# Mutating a nanobody against a bacterial DNA polymerase beta domain

Our target is the beta domain region of a bacterial DNA polymerase: MAERKSTNKLSATKAKQDSLETMLQSLKESLPELQARYGVKSLGIFSSYVHGQQKKGSDLDLLVEFNEQAPVTLVGFVRLERELGKVVGRKVDLVERDTLKPVIGKRILEELIPV

Our starting nanobody, numbered sequentially along the chain, is: QVQLQESGGGLVQAGGSLRLSCAASGNTDSINIMGWYRQAPGKERELVAGISGKRGPDYADSVKGRFTISRDNAKNTVYLQMNSLKPEDTAVYYCAVRVLTYGPTPTSQIYWGQGTQVTVSS

Predicted starting complex, target first:
């Protein structure tokens, strides 16, 4: 990494976009199988990666919604989180939409990047 | 912001029982999932049992029928009753809690206990 590493605003923005785009593509490729196995209705990226604020060991925050009759257990939820982490190559913090307080949920949904 | 204190591990003969406790303190208002993981030497840490307000008790297949998780919400304490213990249950058991942290942007975060050794002799 050059110390001259241009902290060029444009260059830094492109690098963040490329990283997010790569993870998004990996998620899209894996999503159909995960939907079938776990009953995932929707999956989206939120928080620091959406705002370009990810730093040191940034976890990827994902919001999940399950189909109404999905038989997801707590063990299954944790397994899904780990599998998503393997897909994107970093720790994933998985949040279920139905567990969010209303004000926070609305804010997250406004910024969500769908998979 | 959350501190976990585990207790109840030890040495027990196969067929015996142990009860693990994990008390959460600090900023506990945002805890929505509490659980127990274990890690045997040379193996990955695995979820053993968990409980949340939305999803009741759930267990790994290897412990169903033998282990029971329960929660005392007033004390923010989770218990793991381990019956019919087998040598294969030997591991370090970790309490874990999952919280939603409300900083500039909300994130999910896991806090871990220090671990307690459970050793089951044949």
């Amino acid at each position: 990494m050059a110390e001259r590493k241009s902290t060029n605003k444009l260059s830094a923005t492109k690098a963040k976009q490329d990283s997010l785009e790569t993870m998004l593509q990996s998620l899209k490729e894996s999503l159909p199988e995960l939907q079938a196995r776990y009953g995932v209705k929707s999956l989206g990226i939120f928080s620091s990666y959406v705002h370009g604020q990810q730093k040191k060991g940034s976890d990827l925050d994902l919001l999940v919604e399950f189909n109404e009759q999905a038989p997801v257990t707590l063990v299954g939820f944790v397994r899904l989180e780990r599998e998503l982490g393997k897909v994107v190559g970093r720790k994933v913090d998985l949040v279920e939409r139905d567990t969010l307080k209303p004000v926070i949920g609305k804010r997250i949904l406004e910024e969500l990047i769908p998979v | 912001q959350v501190q976990l204190q585990e207790s109840g591990g030890g040495l027990v003969q196969a067929g015996g029982s142990l009860r693990l406790s994990c008390a959460a303190s600090g900023n506990t208002d945002s805890i929505n999932i509490m659980g127990w993981y274990r890690q045997a030497p040379g193996k990955e840490r695995e979820l053993v049992a968990g409980i949340s307000g939305k999803r009741g008790p759930d267990y790994a297949d290897s412990v169903k029928g033998r282990f029971t998780i329960s929660r005392d919400n007033a004390k923010n304490t989770v218990y793991l009753q381990m019956n019919s213990l087998k040598p294969e249950d030997t591991a370090v058991y970790y309490c874990a809690v999952r919280v939603l942290t409300y900083g500039p942007t909300p994130t999910s975060q896991i806090y871990w206990g220090q671990g307690t050794q459970v050793t089951v002799s044949s």

All the structures and binding effects we discuss are computed estimates, untested by experiment.

## D58→W/T107→N

Our model suggests that D58→W/T107→N severely hinders recognition of the target. In the starting binder, D58 of CDR2 hydrogen-bonds to target T73 and the backbone of L74 and V75, while T107 of CDR3 is peripheral. Tryptophan cannot accept those bonds, a plausible cause, but this candidate has no reliable pose to inspect and the mutations come together. We keep the starting sequence as our working design.

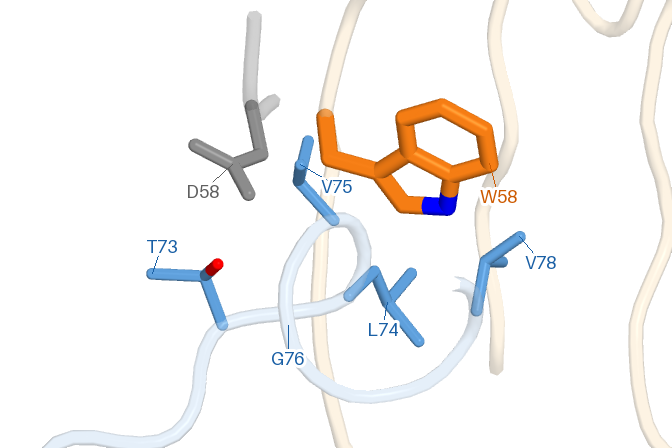
Here is D58→W near target T73, L74 and V75, with the old side chain gray, the new one orange and target residues blue. Only one of the repeated predictions is pictured each time, with dashes for its possible hydrogen bonds; some don't hold up in repeat predictions, and the text doesn't count them.

## L100→V/S108→V/I110→Y

If we introduce L100→V/S108→V/I110→Y into CDR3, we see tighter predicted binding. Binder position 100 gives up its contact with target V95, but V108 rests against target D93, which serine only brushed. Y110 hydrogen-bonds to target E81, something isoleucine's side chain cannot do, and binder R98 gains a bond to the target's L94 backbone. We cannot divide the credit, and all three mutations enter the working design.

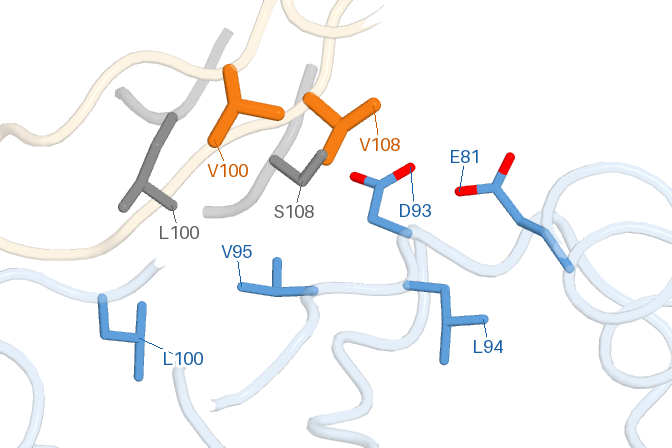
S108→V and L100→V appear with target D93, L94 and V95.

## G56→S

Were the binder to take on G56→S, the expected result would be a large loss of binding. Neither residue at this CDR2 position holds a target contact, yet neighboring binder R55 loses its packing against target V72, T73 and L74. Perhaps the loop needs a backbone shape that only glycine adopts easily. Glycine stays.

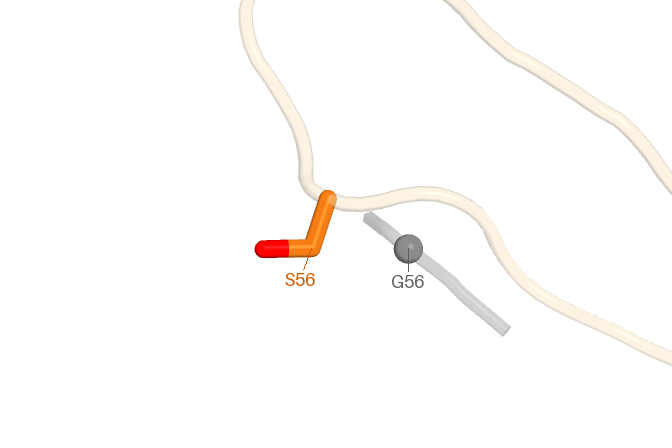
G56→S is shown with no target residue close enough to draw.

## P104→A

According to the prediction, P104→A makes the binder no better or worse at holding the target. Proline at this CDR3 position grazes target R107, and alanine hydrogen-bonds to it through the backbone, while binder R55 slips off target V72. The ring seems dispensable, but with no gain we keep it.

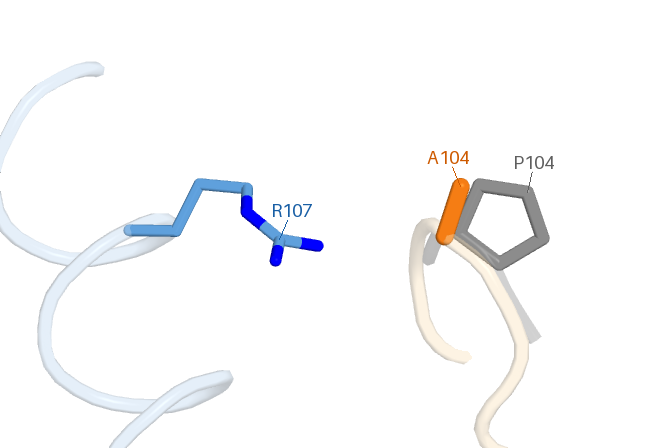
P104→A sits beside target R107.

## K54→E/Y59→S/V108→P

The model suggests that K54→E/Y59→S/V108→P hinders recognition. Binder P108 extends its packing from target D93 to F46, D61 and V95, and position 59 remains marginal. In CDR2, however, glutamate forfeits K54's salt bridges to target E96 and D98. An acid facing acids is the likeliest problem, though not isolated here. We discard this candidate.

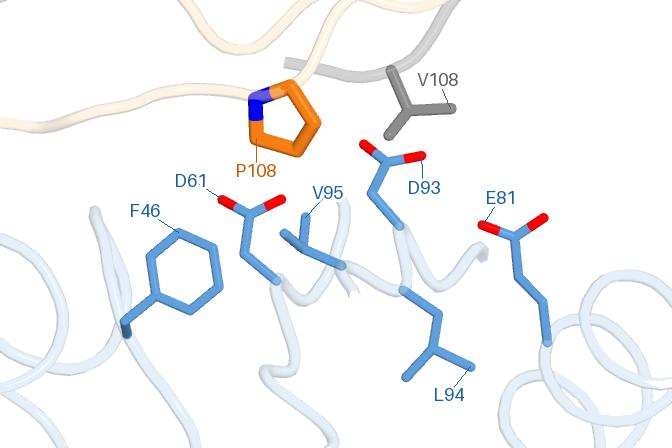
V108→P is drawn with target F46, D61, D93 and V95.

## G56→S/D58→S

With G56→S/D58→S, what we see is much looser modeled binding. The pose shifts, and binder S58 retains contact with target L74 but loses aspartate's hydrogen bonds to T73 and V75. Since G56→S is very costly alone, we cannot say what D58→S adds. We keep neither.

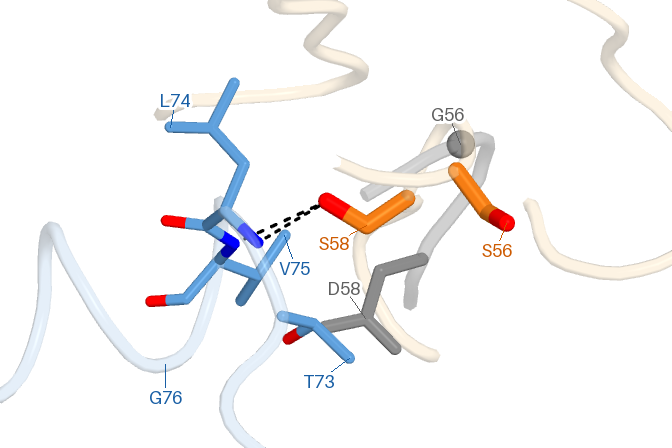
D58→S and G56→S appear with target T73, L74 and V75.

## R55→Y/P106→V

Were the binder to adopt R55→Y/P106→V, the predicted result would be improved binding. In CDR2, tyrosine still packs against target V72, T73 and L74, while arginine's salt bridge to E96 becomes a hydrogen bond and its bond to the V72 backbone disappears. A ring with a hydroxyl may suit this partly hydrophobic patch beside an acid. In CDR3, V106 keeps target V95 but loses proline's contacts with F46, I104 and I108. We carry both mutations forward without knowing their separate effects.

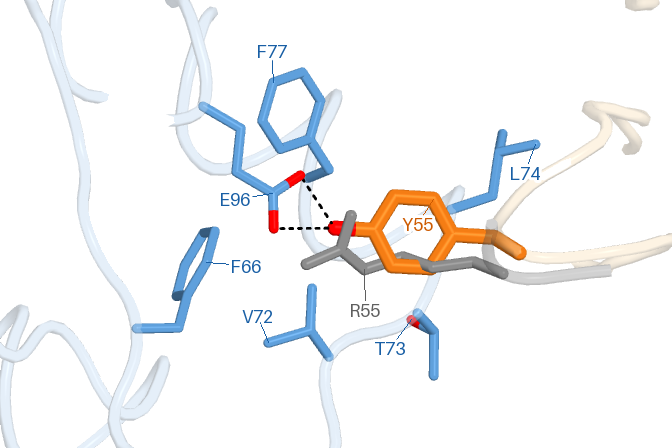
R55→Y is shown with target V72, T73, L74 and E96.

## Y59→M/R98→F/V108→E

By the prediction, Y59→M/R98→F/V108→E makes the binder far worse at holding the target. No dependable pose emerges, so we reason from the working design. There, R98 of CDR3 lies against target F77, forms a salt bridge with E81 and hydrogen-bonds to the L94 backbone. Phenylalanine cannot supply those polar interactions, and binder E108 would put an acid beside target D93. Either could hurt, and we move on unchanged.

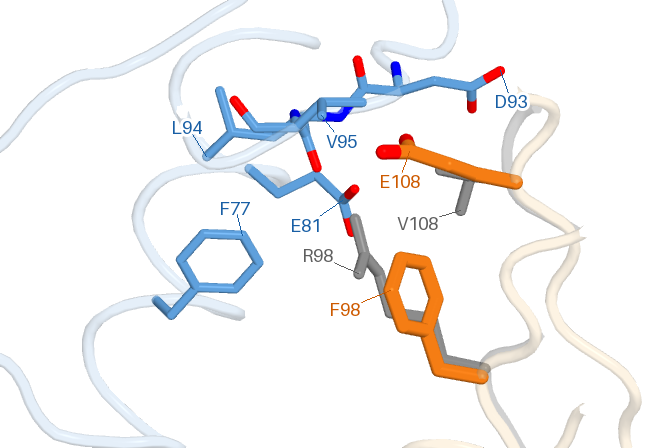
V108→E and R98→F are laid onto the earlier design's pose, near target F77, E81 and D93.

## G56→L/R98→M

Our model suggests that G56→L/R98→M strongly hinders recognition. Binder M98 touches target V95 but loses arginine's hold on F77, E81 and L94. Binder L56 makes no lasting contact, and neighboring Y55 leaves target V72, echoing G56→S. Both mutations are suspects, and neither is retained.

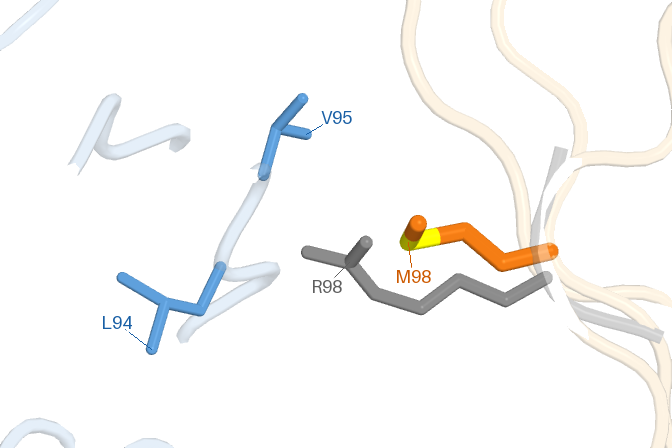
R98→M appears with target L94 and V95, the old binder laid onto the new pose.

## K54→R

If we introduce K54→R, we see steady predicted binding. Arginine preserves the salt bridges to target E96 and D98 and adds contact with T99, while binder Y102 leaves target L100. Either positive side chain seems to serve, so lysine remains.

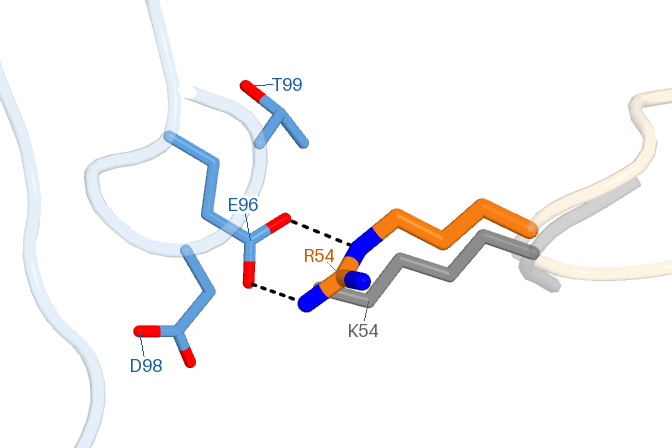
K54→R faces target E96, D98 and T99.

## S52→E/Y59→R/Y110→S

Were the binder to take on S52→E/Y59→R/Y110→S, we would expect a large loss of binding. Binder S110 lacks tyrosine's hydrogen bond to target E81, presumably being too short. In CDR2, E52 reaches target T99, bringing negative charge toward an acidic region, while R59 hardly touches target V75. The blame cannot be apportioned, and the working design stands.

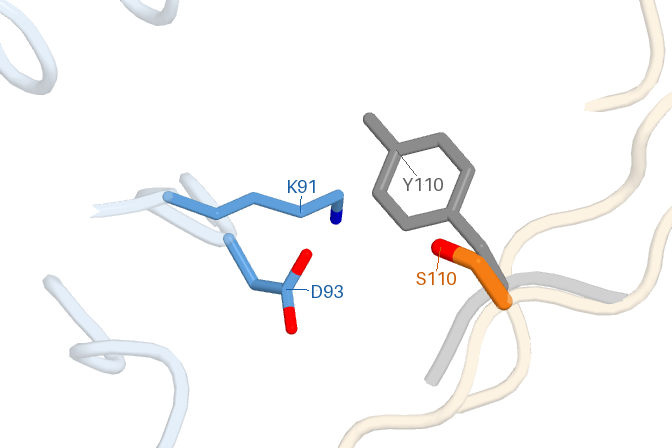
Y110→S is shown near target K91 and D93, the old binder laid onto the new pose.

## R98→G/P104→H/T105→Y

According to the prediction, R98→G/P104→H/T105→Y leaves the binder far worse at holding the target. Glycine removes the side chain that engages target F77, E81 and L94, while the other mutations add bulk near target R107. Without a trustworthy pose, these remain possible causes only. We drop all three.

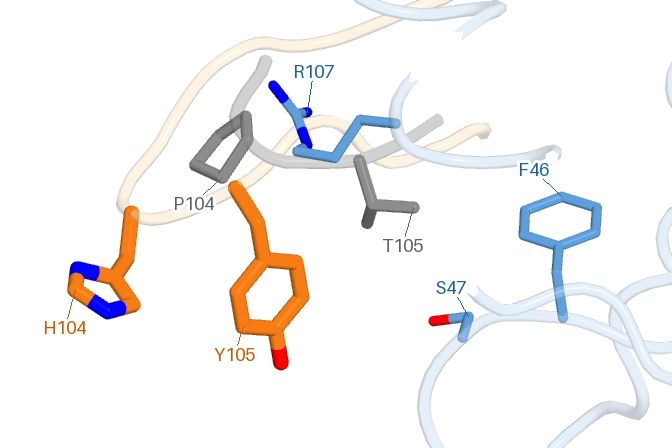
T105→Y and P104→H are laid onto the earlier design's pose, near target F46, S47 and R107.

## I33→V/S52→E/Y110→D

The model suggests that I33→V/S52→E/Y110→D greatly hinders recognition. The pose moves, and the shorter V33 in CDR1 loses target L74. Binder D110 trades the bond to target E81 for a salt bridge with K91, but sits near acidic D93. Binder E52 likewise approaches target E96, and binder K54 loses its salt bridges. Charge repulsion probably contributes, and we set this candidate aside.

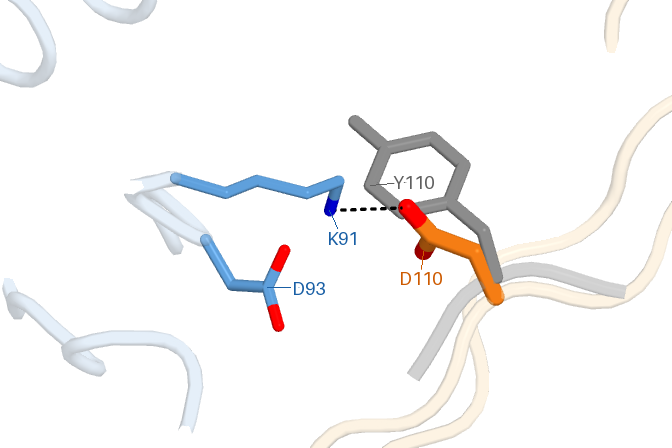
Y110→D appears with target K91 and D93, the old binder laid onto the new pose.

## T105→G

With T105→G, modeled binding holds steady. This CDR3 threonine only skims target F46, S47 and R107, so removing its side chain apparently costs little. Nothing is gained either, and threonine stays.

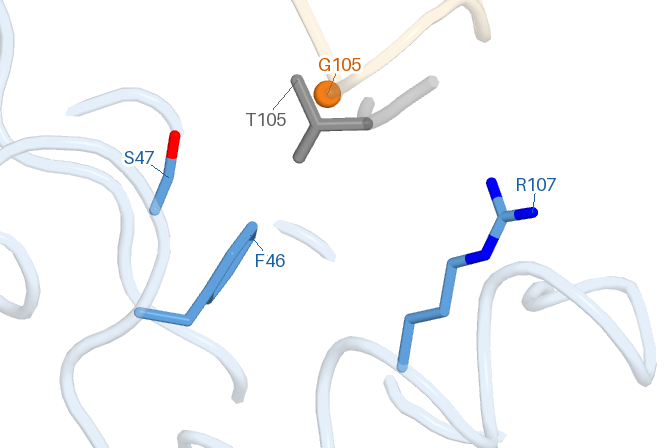
T105→G is drawn with target F46, S47 and R107.

## S52→R

Were the binder to adopt S52→R, the predicted result would be a loss of binding. Arginine packs against target L74, which serine only grazed, and forms a salt bridge with E96. But binder K54 loses its bridges to E96 and D98, and binder Y55 loses target V72. With glutamate also appearing in poorer candidates, we infer that a long, charged residue here disturbs its neighbors. We keep serine.

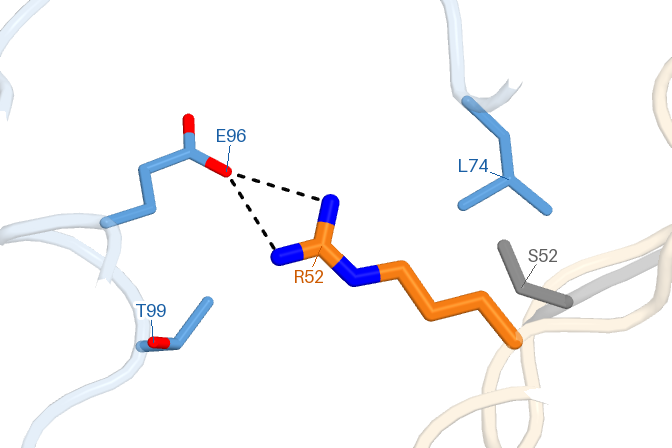
S52→R is shown with target L74, E96 and T99.

## Y102→Q

According to the prediction, Y102→Q makes the binder better at holding the target. Tyrosine at this CDR3 position packs against target L100 and I104. Glutamine gives up I104, keeps L100, adds K101, and hydrogen-bonds to the backbone of T99 and K101. Its amide can both donate and accept, which likely suits this exposed stretch of backbone. Q102 joins the working design.

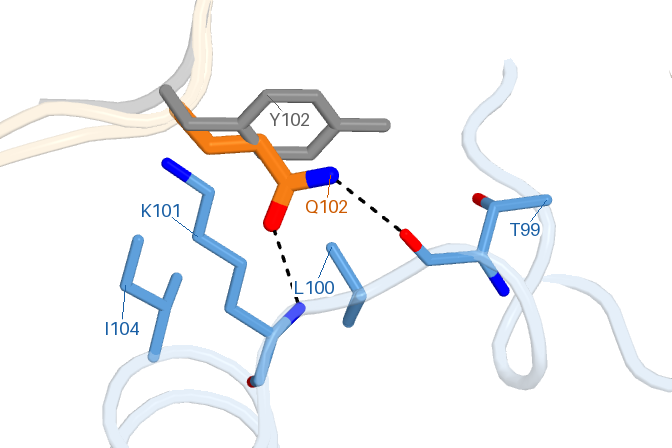
Y102→Q sits among target T99, L100, K101 and I104.

## V100→L/P104→S/T105→G

Our model suggests that V100→L/P104→S/T105→G has little effect on recognition. Binder L100 brushes target V95 and T99, S104 loses the backbone bond that proline makes to target R107 in the working design, and G105 makes no stable contact. These CDR3 positions appear tolerant, and we leave them alone.

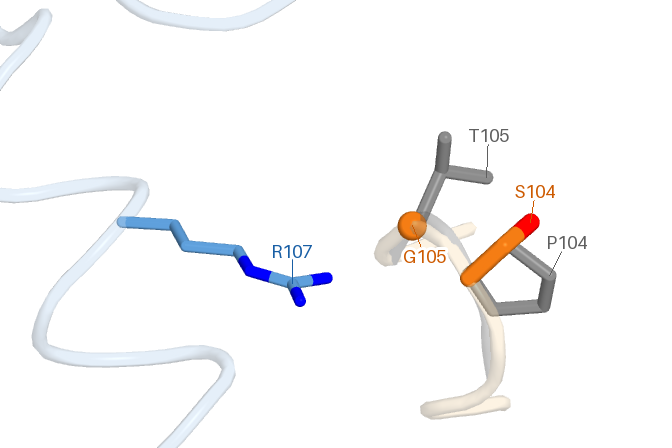
P104→S and T105→G appear near target R107.

## V100→L

If we introduce V100→L alone, predicted binding is again steady. Leucine just reaches target V95 and T99, where valine has no lasting contact. Restoring the original residue costs nothing evident, so the earlier triple mutation probably owed its gain to binder position 108, 110 or both. We retain valine.

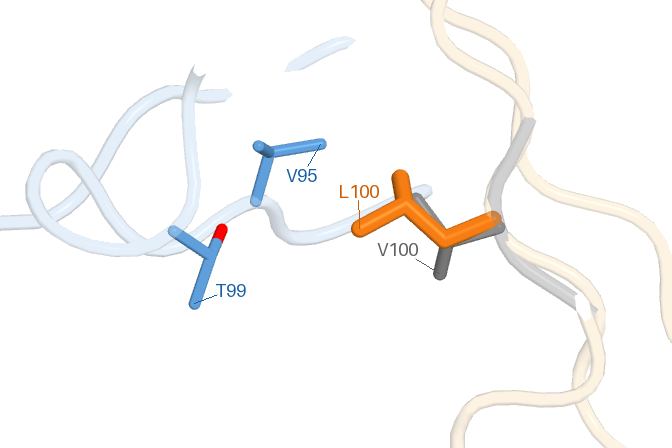
V100→L is drawn with target V95 and T99.

## R98→H/Y110→V

Were the binder to take on R98→H/Y110→V, the expected result would be a large loss of binding. Both original residues engage target E81. The shorter, mostly neutral histidine scarcely reaches it, and valine has no hydroxyl to offer. Losing this shared anchor is a reasonable explanation, although we cannot separate the mutations. We keep neither.

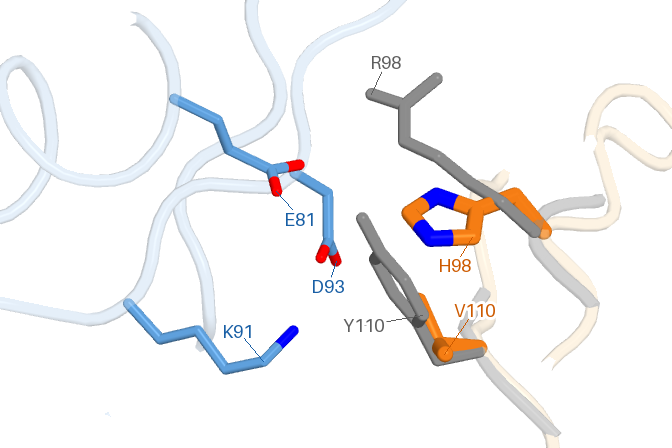
R98→H and Y110→V appear with target E81, K91 and D93, the old binder laid onto the new pose.

## The design with R55→Y/L100→V/Y102→Q/P106→V/S108→V/I110→Y

Our best design overall has a confidently modeled interface and is predicted to bind far better than the start: QVQLQESGGGLVQAGGSLRLSCAASGNTDSINIMGWYRQAPGKERELVAGISGKYGPDYADSVKGRFTISRDNAKNTVYLQMNSLKPEDTAVYYCAVRVVTQGPTVTVQYYWGQGTQVTVSS

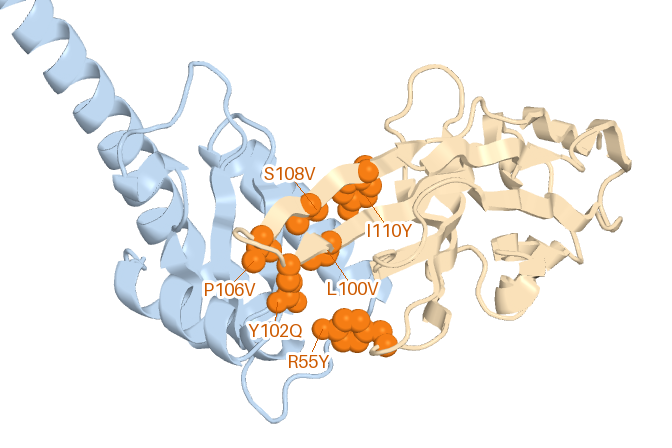
The final complex shows the target in pale blue, the binder in pale orange and the mutated side chains as orange spheres.

So what does this target want? In CDR2, the predictions favor a positive residue at 54 for target E96 and D98, and aspartate at 58 for T73 and the L74 and V75 backbone. Tyrosine at 55 covers target V72 through L74, with glycine beside it at 56 and a small residue at 52. Binder I33, Y37 and L47 supply hydrophobic packing against target L74, V75 and V78, while framework E44 pairs with target R82 and K86.

In CDR3, they favor arginine at 98 and tyrosine at 110, both reaching target E81, though neither is tested alone. Glutamine at 102 reads the backbone of target T99 and K101, and valines at 106 and 108 pack against target V95 and D93, respectively. Binder positions 100, 104 and 105 tolerate modest substitutions.

The predictions argue against replacing binder G56, placing acids near target D93, E96 or D98, and adding a contact that displaces those already holding the interface together.